# Shaping a minibinder against a bacterial HxlR-type protein

The starting design is a helical minibinder of 65 residues that rests its second and third helices against the target, a bacterial HTH hxlR-type domain-containing protein.

Target sequence: MRSTCPISQTLEILGDRWTLLIIRDLMFFGKSQYKELLSSPEKISTNILADRLKRLEQSGIIEKTSYQDNPPRYEYHLTQKGQGLRPLMREVTTWGMEHIENTEIPLDALNKETSKNEPPA

Starting design: PSRKALRLARRVERGLARSPQIRKKVHRRFMRDPTPDTLRKIILFLKMYGVVPESVLDEIERELN

The predicted pose of the binder on its target:
Amino acid sequence: MRSTCPISQTLEILGDRWTLLIIRDLMFFGKSQYKELLSSPEKISTNILADRLKRLEQSGIIEKTSYQDNPPRYEYHLTQKGQGLRPLMREVTTWGMEHIENTEIPLDALNKETSKNEPPA
Amino acid sequence: PSRKALRLARRVERGLARSPQIRKKVHRRFMRDPTPDTLRKIILFLKMYGVVPESVLDEIERELN
């Protein structure tokens, strides 16, 4: 453990180029299945995706549920702890849109399912 | 382009006065395809990310349908 600083400890979980993108896909883009997460616009590799999903599960941010038994297939979902990242994801997105010129509103990636999963007030 | 959608898009943009680059990006994206459906998607995005007060967006969305 490098320090007890909350930012530092958050980075031990989220501080790479892929983890927030996986959370984005689960939270905003209506993805749940491994193959959907693998088809991200940033083209995450299978090795990185598998590693990051394991780390997120061990951190209690996501959980998996079986939707098929033969062969077993899983869906990944944000836990209540993971849903607690929504304000952080909102701030990262709005900061990037305001301060980084080559960002755009990602309307084509959004879907109806994500809007219906908006947390209660 | 729909006059109603254009009018309501301007109301959405006024809600972004404190975020001028986001406002520009919303305007640019809307004007690429200035339809009520595009504006509904923009409203969903803005609600999802909490950029504009939800009460303002709810009012505009009711006028769209």

Binder helix 2 follows the target from Thr94, Met97 and Glu98 into the loop containing Ile100, Thr103 and Ile105. Binder helix 3 covers a largely nonpolar surface that includes target Phe28, Thr93, Pro106, Leu107 and Leu110. All structures and binding effects described here come from computation rather than experiment. Each variant is built on, and compared with, the best design so far, called the current lead.

## Around the target's Ile105 and Leu107

The first variant is S19F+R29T. Binder Ser19, in the loop before helix 2, only grazes target Glu98, while Arg29 on helix 2 lies against target Leu107. Predicted affinity rises, and this variant becomes the current lead. Phe19 meets target Thr94, Thr29 touches Ile105 and Leu107, and binder Arg32 gains a salt bridge to Glu104. Better nonpolar packing may contribute, though the effects of the two mutations cannot be separated here.

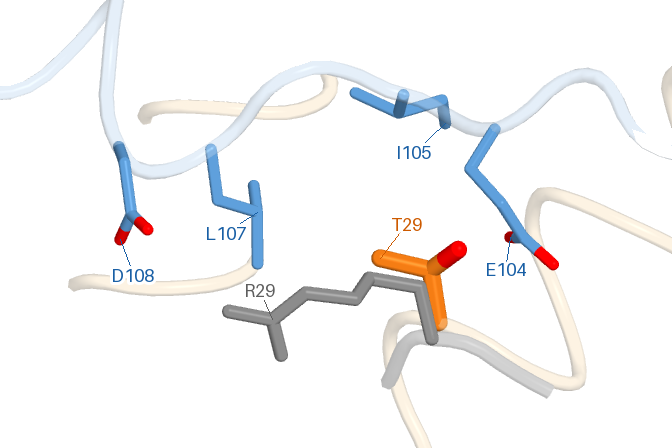
R29T near target Glu104, Ile105 and Leu107, with the old side chain in gray, the new one in orange and target residues in blue. These views use one predicted model apiece and draw its polar contacts as dashes; some don't hold up in repeat predictions, and the text doesn't count them.

R32K+F45V changes that bridging arginine together with Phe45 on helix 3, which contacts target Thr93, Met97, Ile105, Pro106 and Leu110. The variant ranks about the same, so the lead stays. Lys32 has no lasting partner, and Val45 gives up Thr93 and Met97 while reaching Leu107. The contacts do not explain why these losses cost so little.

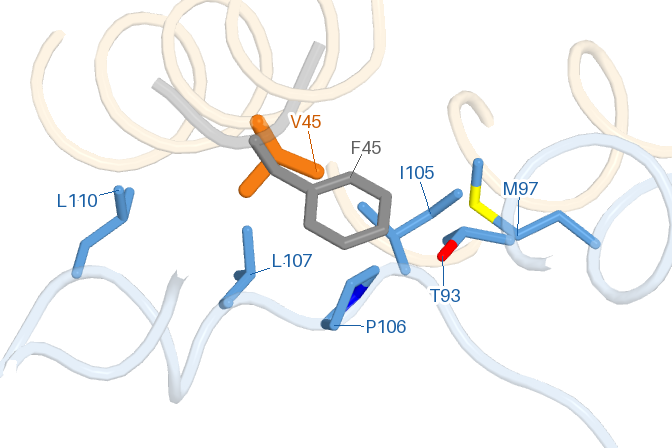
F45V among target Thr93, Met97, Ile105, Pro106, Leu107 and Leu110.

T29M lengthens the binder side chain beside target Ile105 and Leu107. Predicted affinity falls. Methionine keeps both contacts and adds Glu104, but binder Lys41 loses touch with Leu107. A compact residue may fit this shared surface more easily, and Thr29 is retained.

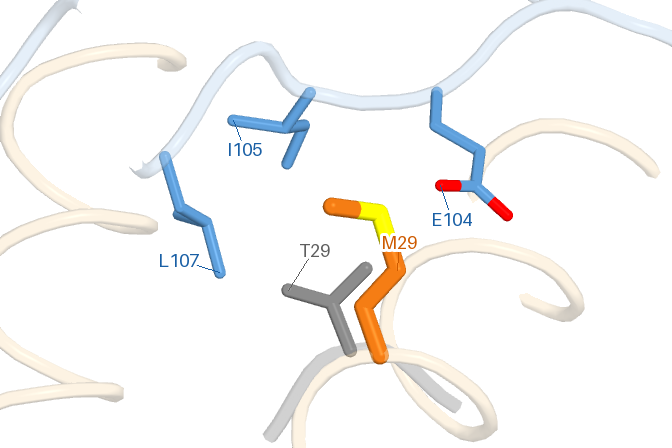
T29M beside target Glu104, Ile105 and Leu107.

## Along the target's Thr93 helix and the following loop

Y49H replaces a helix 3 tyrosine that, in the current lead, leans on target Thr93. This variant ranks better and is carried forward. His49 touches both Thr93 and target Phe28, suggesting that the site accommodates something smaller than tyrosine more comfortably.

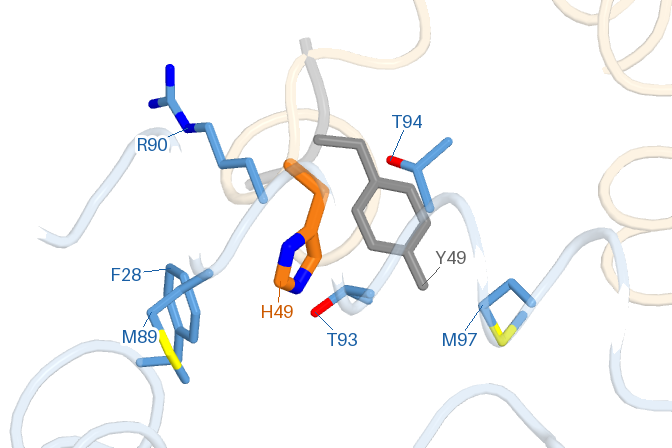
Y49H with target Phe28, Arg90, Thr93 and Thr94.

K25L+L44W alters both contacting helices. Binder Lys25 hydrogen bonds to the target backbone at Met97, Ile100 and Thr103, and to the Thr103 side chain, while binder Leu44 rests on Leu110. Predicted affinity decreases sharply, and neither mutation is kept. Leu25 still lies against the target but makes none of those bonds. Trp44 spreads toward target Glu113, Thr114 and Pro119 and bonds to the Asn117 backbone. Losing the lysine's polar network is a likely cause, although the bulky tryptophan could also contribute.

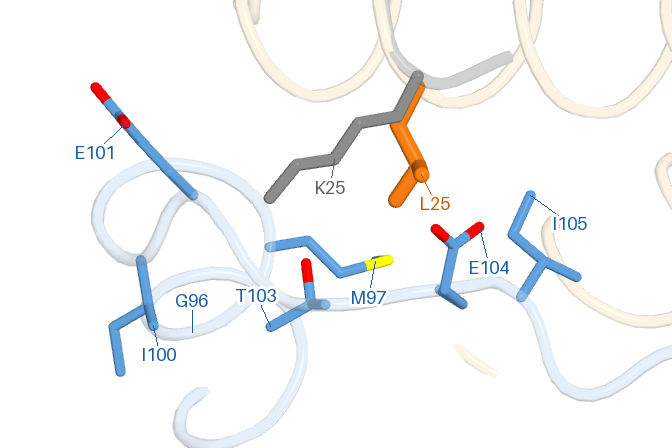
K25L beside target Met97, Ile100, Thr103 and Ile105.

I22Y puts an aromatic ring on helix 2, where isoleucine contacts target Met97 and Glu98. Predicted affinity is essentially unchanged, and Ile22 stays. Tyr22 covers Thr94 and Met97 and preserves the backbone hydrogen bond to Glu98. Any benefit may be offset as binder Thr29 loses contact with Ile105 and binder Phe45 with Met97.

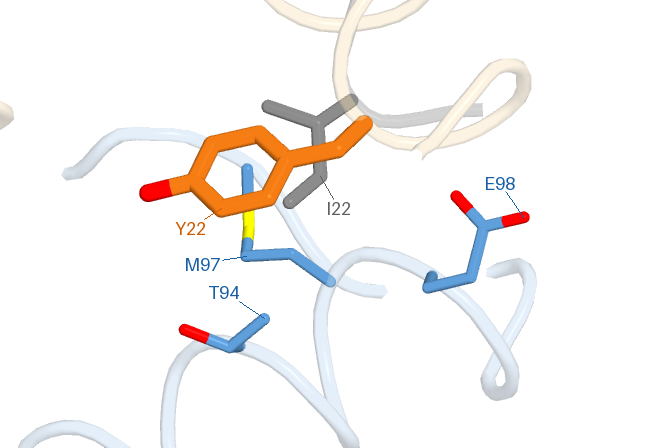
I22Y against target Thr94, Met97 and Glu98.

H49F exchanges the histidine beside target Phe28 and Thr93 for a nonpolar ring. The two designs rank about equally, leaving His49 in place. Phe49 keeps Thr93 and trades Phe28 for Arg90, so histidine's polarity does not appear essential.

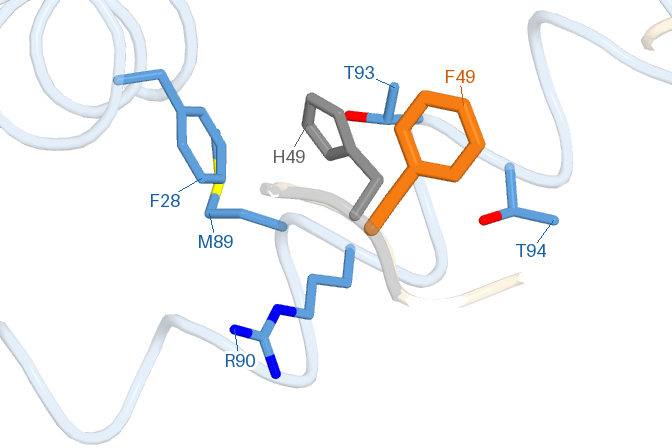
H49F near target Phe28, Arg90 and Thr93.

Q21M replaces a helix 2 glutamine that touches target Glu98 and forms a backbone hydrogen bond with it. Predicted affinity holds steady, as does the lead. Met21 preserves both interactions, probably because neither needs the glutamine's side-chain amide.

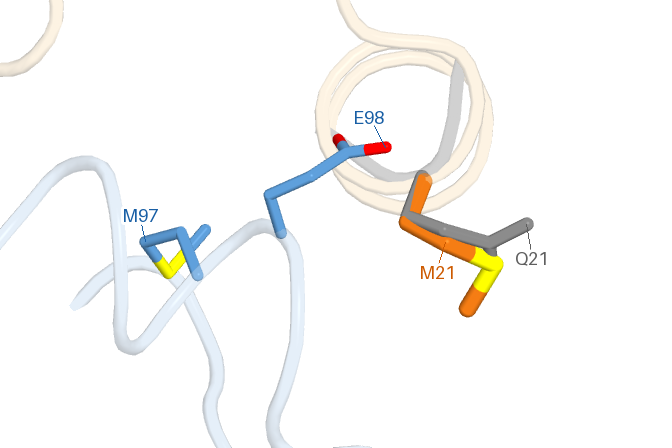
Q21M next to target Met97 and Glu98.

## The rim of the interface and beyond

K41Q shortens a helix 3 side chain that lies across target Leu107 and Leu110. The mutation is expected to reduce affinity and is set aside. Gln41 scarcely reaches either leucine. Lysine carries a long hydrocarbon stem beneath its charge, and that stem plausibly supplies packing that glutamine cannot.

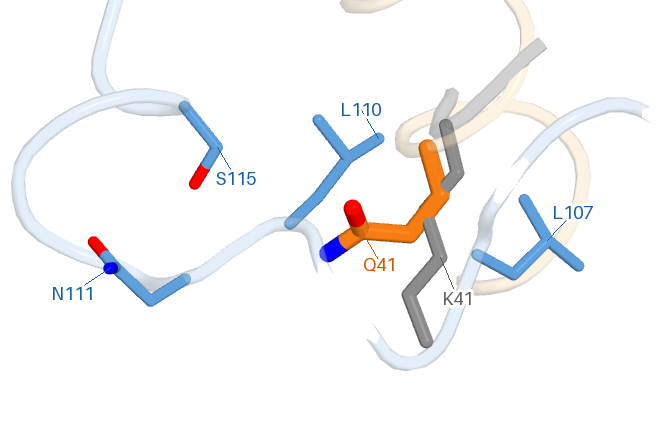
K41Q near target Leu107, Leu110 and Asn111.

Q21K+M48A changes the glutamine beside target Glu98 and a helix 3 methionine that spans target Phe28 and Leu110. The pair ranks worse and is dropped. Lys21 adds a salt bridge to target Glu101, while Ala48 keeps Phe28 and a backbone hydrogen bond to Arg90 but loses Leu110. Since position 21 tolerates methionine, the reduced packing at 48 is the likelier cause, though it is not tested alone.

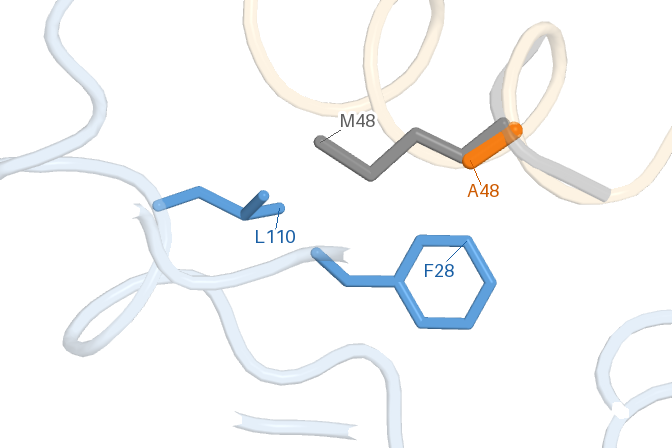
M48A with target Phe28 and Leu110.

In F19Q, a polar amide replaces the binder loop's ring, which currently contacts target Thr94 and Glu98. Predicted affinity decreases, so Phe19 remains. Gln19 touches only Glu98, which suggests that covering Thr94 is part of the phenylalanine's value.

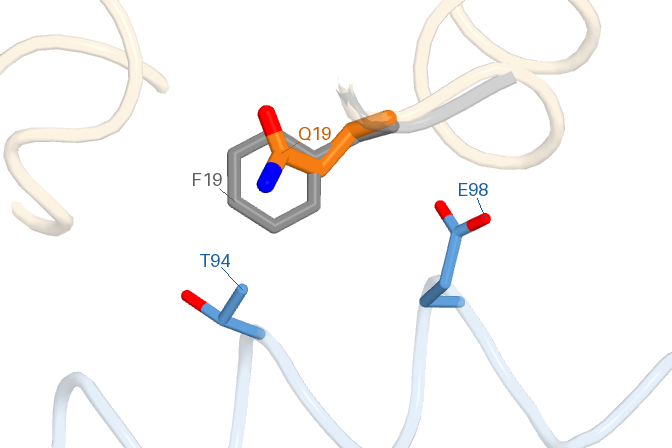
F19Q beside target Thr94 and Glu98.

V56I enlarges a residue on binder helix 4 that has no persistent contact with the target. The ranking hardly moves, and the lead keeps valine. Ile56 also stays clear of the target, as might be expected for a conservative change away from the interface.

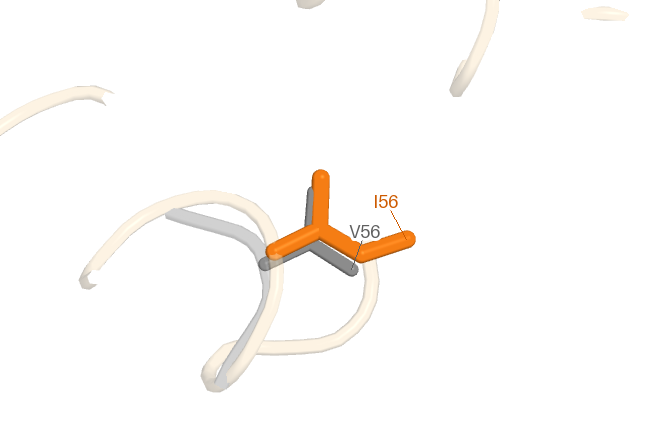
V56I, with no target residue near enough to be drawn.

## The surface around the target's Phe28 and Met97

F45W places a larger ring where binder Phe45 meets target Thr93, Met97, Ile105 and Pro106. Predicted affinity increases, making this the current lead. Trp45 holds all those contacts and extends to Leu110, although binder Thr29 slips off Ile105. The broad indole probably fills this hydrophobic patch more completely.

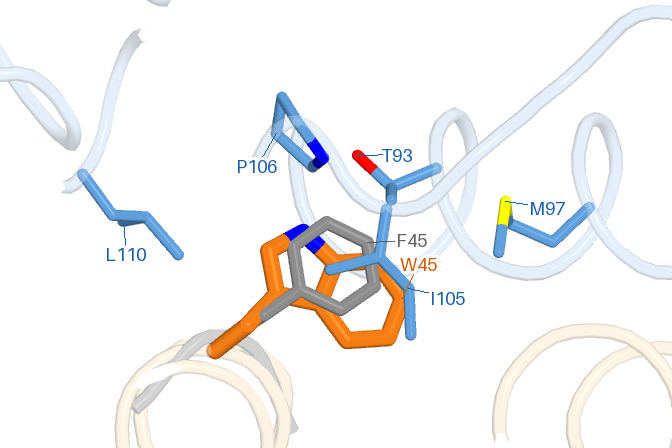
F45W among target Thr93, Met97, Ile105, Pro106 and Leu110.

H49I substitutes a branched aliphatic side chain for the histidine touching target Phe28 and Thr93. It is expected to enhance affinity and joins the lead. Ile49 itself contacts only Thr93, but binder Trp45 now reaches target Phe28 and Phe29, and binder Thr29 regains Ile105. Binder Phe19 and Ile22 stop packing against Glu98. The gain may be indirect: without a ring at 49, the tryptophan one helical turn away could have more room to settle.

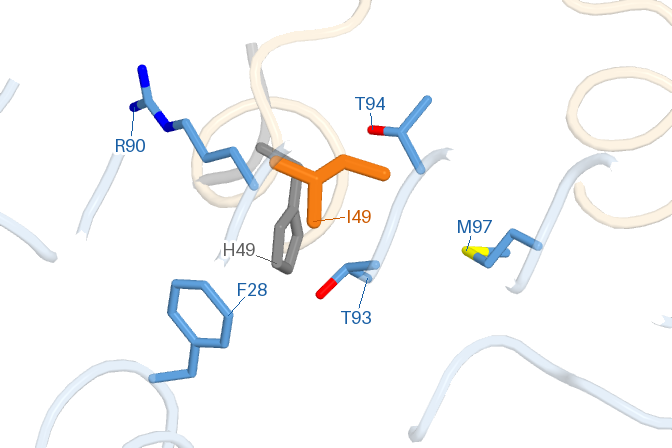
H49I near target Phe28, Arg90, Thr93 and Met97.

## The face of binder helix 2

I22E introduces a carboxylate where isoleucine sits against target Thr94 and Met97. Predicted affinity falls steeply, and Ile22 is kept. Glu22 retains Met97 and the backbone hydrogen bond but brings its negative charge close to target Glu98, while binder Trp45 loses Phe28 and Phe29. Because tyrosine is tolerated here, charge repulsion and lost nonpolar packing are more plausible causes than a strict shape requirement.

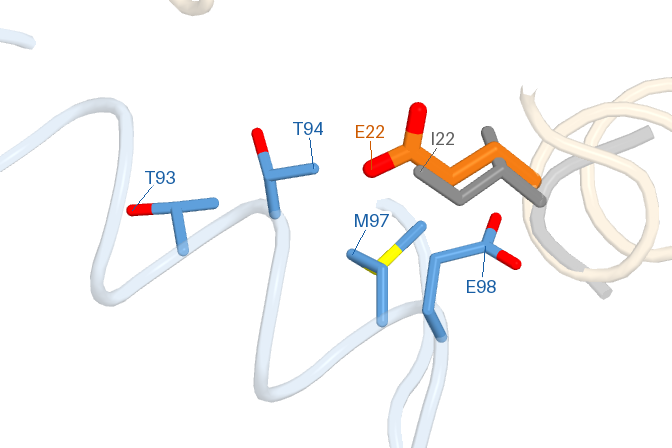
I22E against target Thr94, Met97 and Glu98.

F19L+T29E changes the ring resting on target Thr94 and the threonine contacting Ile105 and Leu107. This variant ranks worse, leaving the lead intact. Leu19 touches Glu98 instead of Thr94. Glu29 keeps the threonine's contacts but lies near target Glu104, whose salt bridge with binder Arg32 disappears. Repulsion and the uncovering of Thr94 could each play a part.

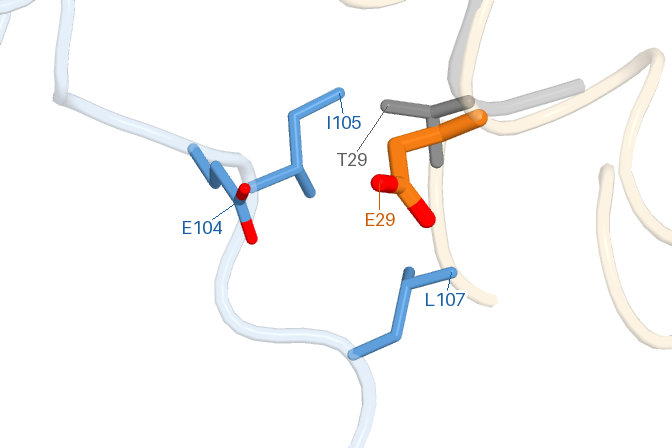
T29E beside target Glu104, Ile105 and Leu107.

## The interface as a whole

The best design overall carries S19F+R29T+F45W+Y49I. It ranks far better than the starting design, and its interface is predicted with confidence.

Final design: PSRKALRLARRVERGLARFPQIRKKVHRTFMRDPTPDTLRKIILWLKMIGVVPESVLDEIERELN

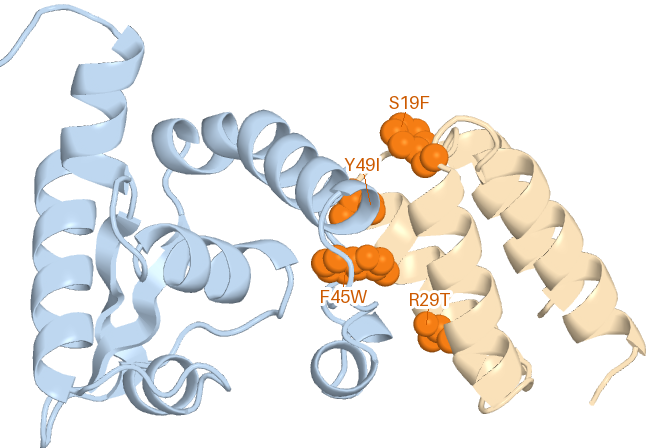
The final complex, with the target in pale blue, the binder in pale orange and the side chains that differ from the start as orange spheres.

Against this target, the predictions favor broad nonpolar coverage from binder helix 3. Tryptophan at 45 spans the patch formed by target Phe28, Phe29, Thr93, Met97, Ile105, Pro106 and Leu110, with isoleucine preferred beside it at 49. Long side chains suit the edge near target Leu107 and Leu110: lysine at 41 and, less certainly, methionine at 48.

On helix 2 and the loop before it, the predictions favor phenylalanine at 19 over target Thr94, an uncharged, largely hydrophobic residue at 22, and compact threonine at 29. Lys25 appears worth preserving for its hydrogen bonds to the target backbone, though that evidence comes from a double mutation. Positions 21 and 56 offer some freedom. The changes to avoid are those that strip away these hydrogen bonds or the packing at the rim, and those that put negative charge near the target's glutamates, most clearly at 22 beside Glu98 and possibly at 29 beside Glu104.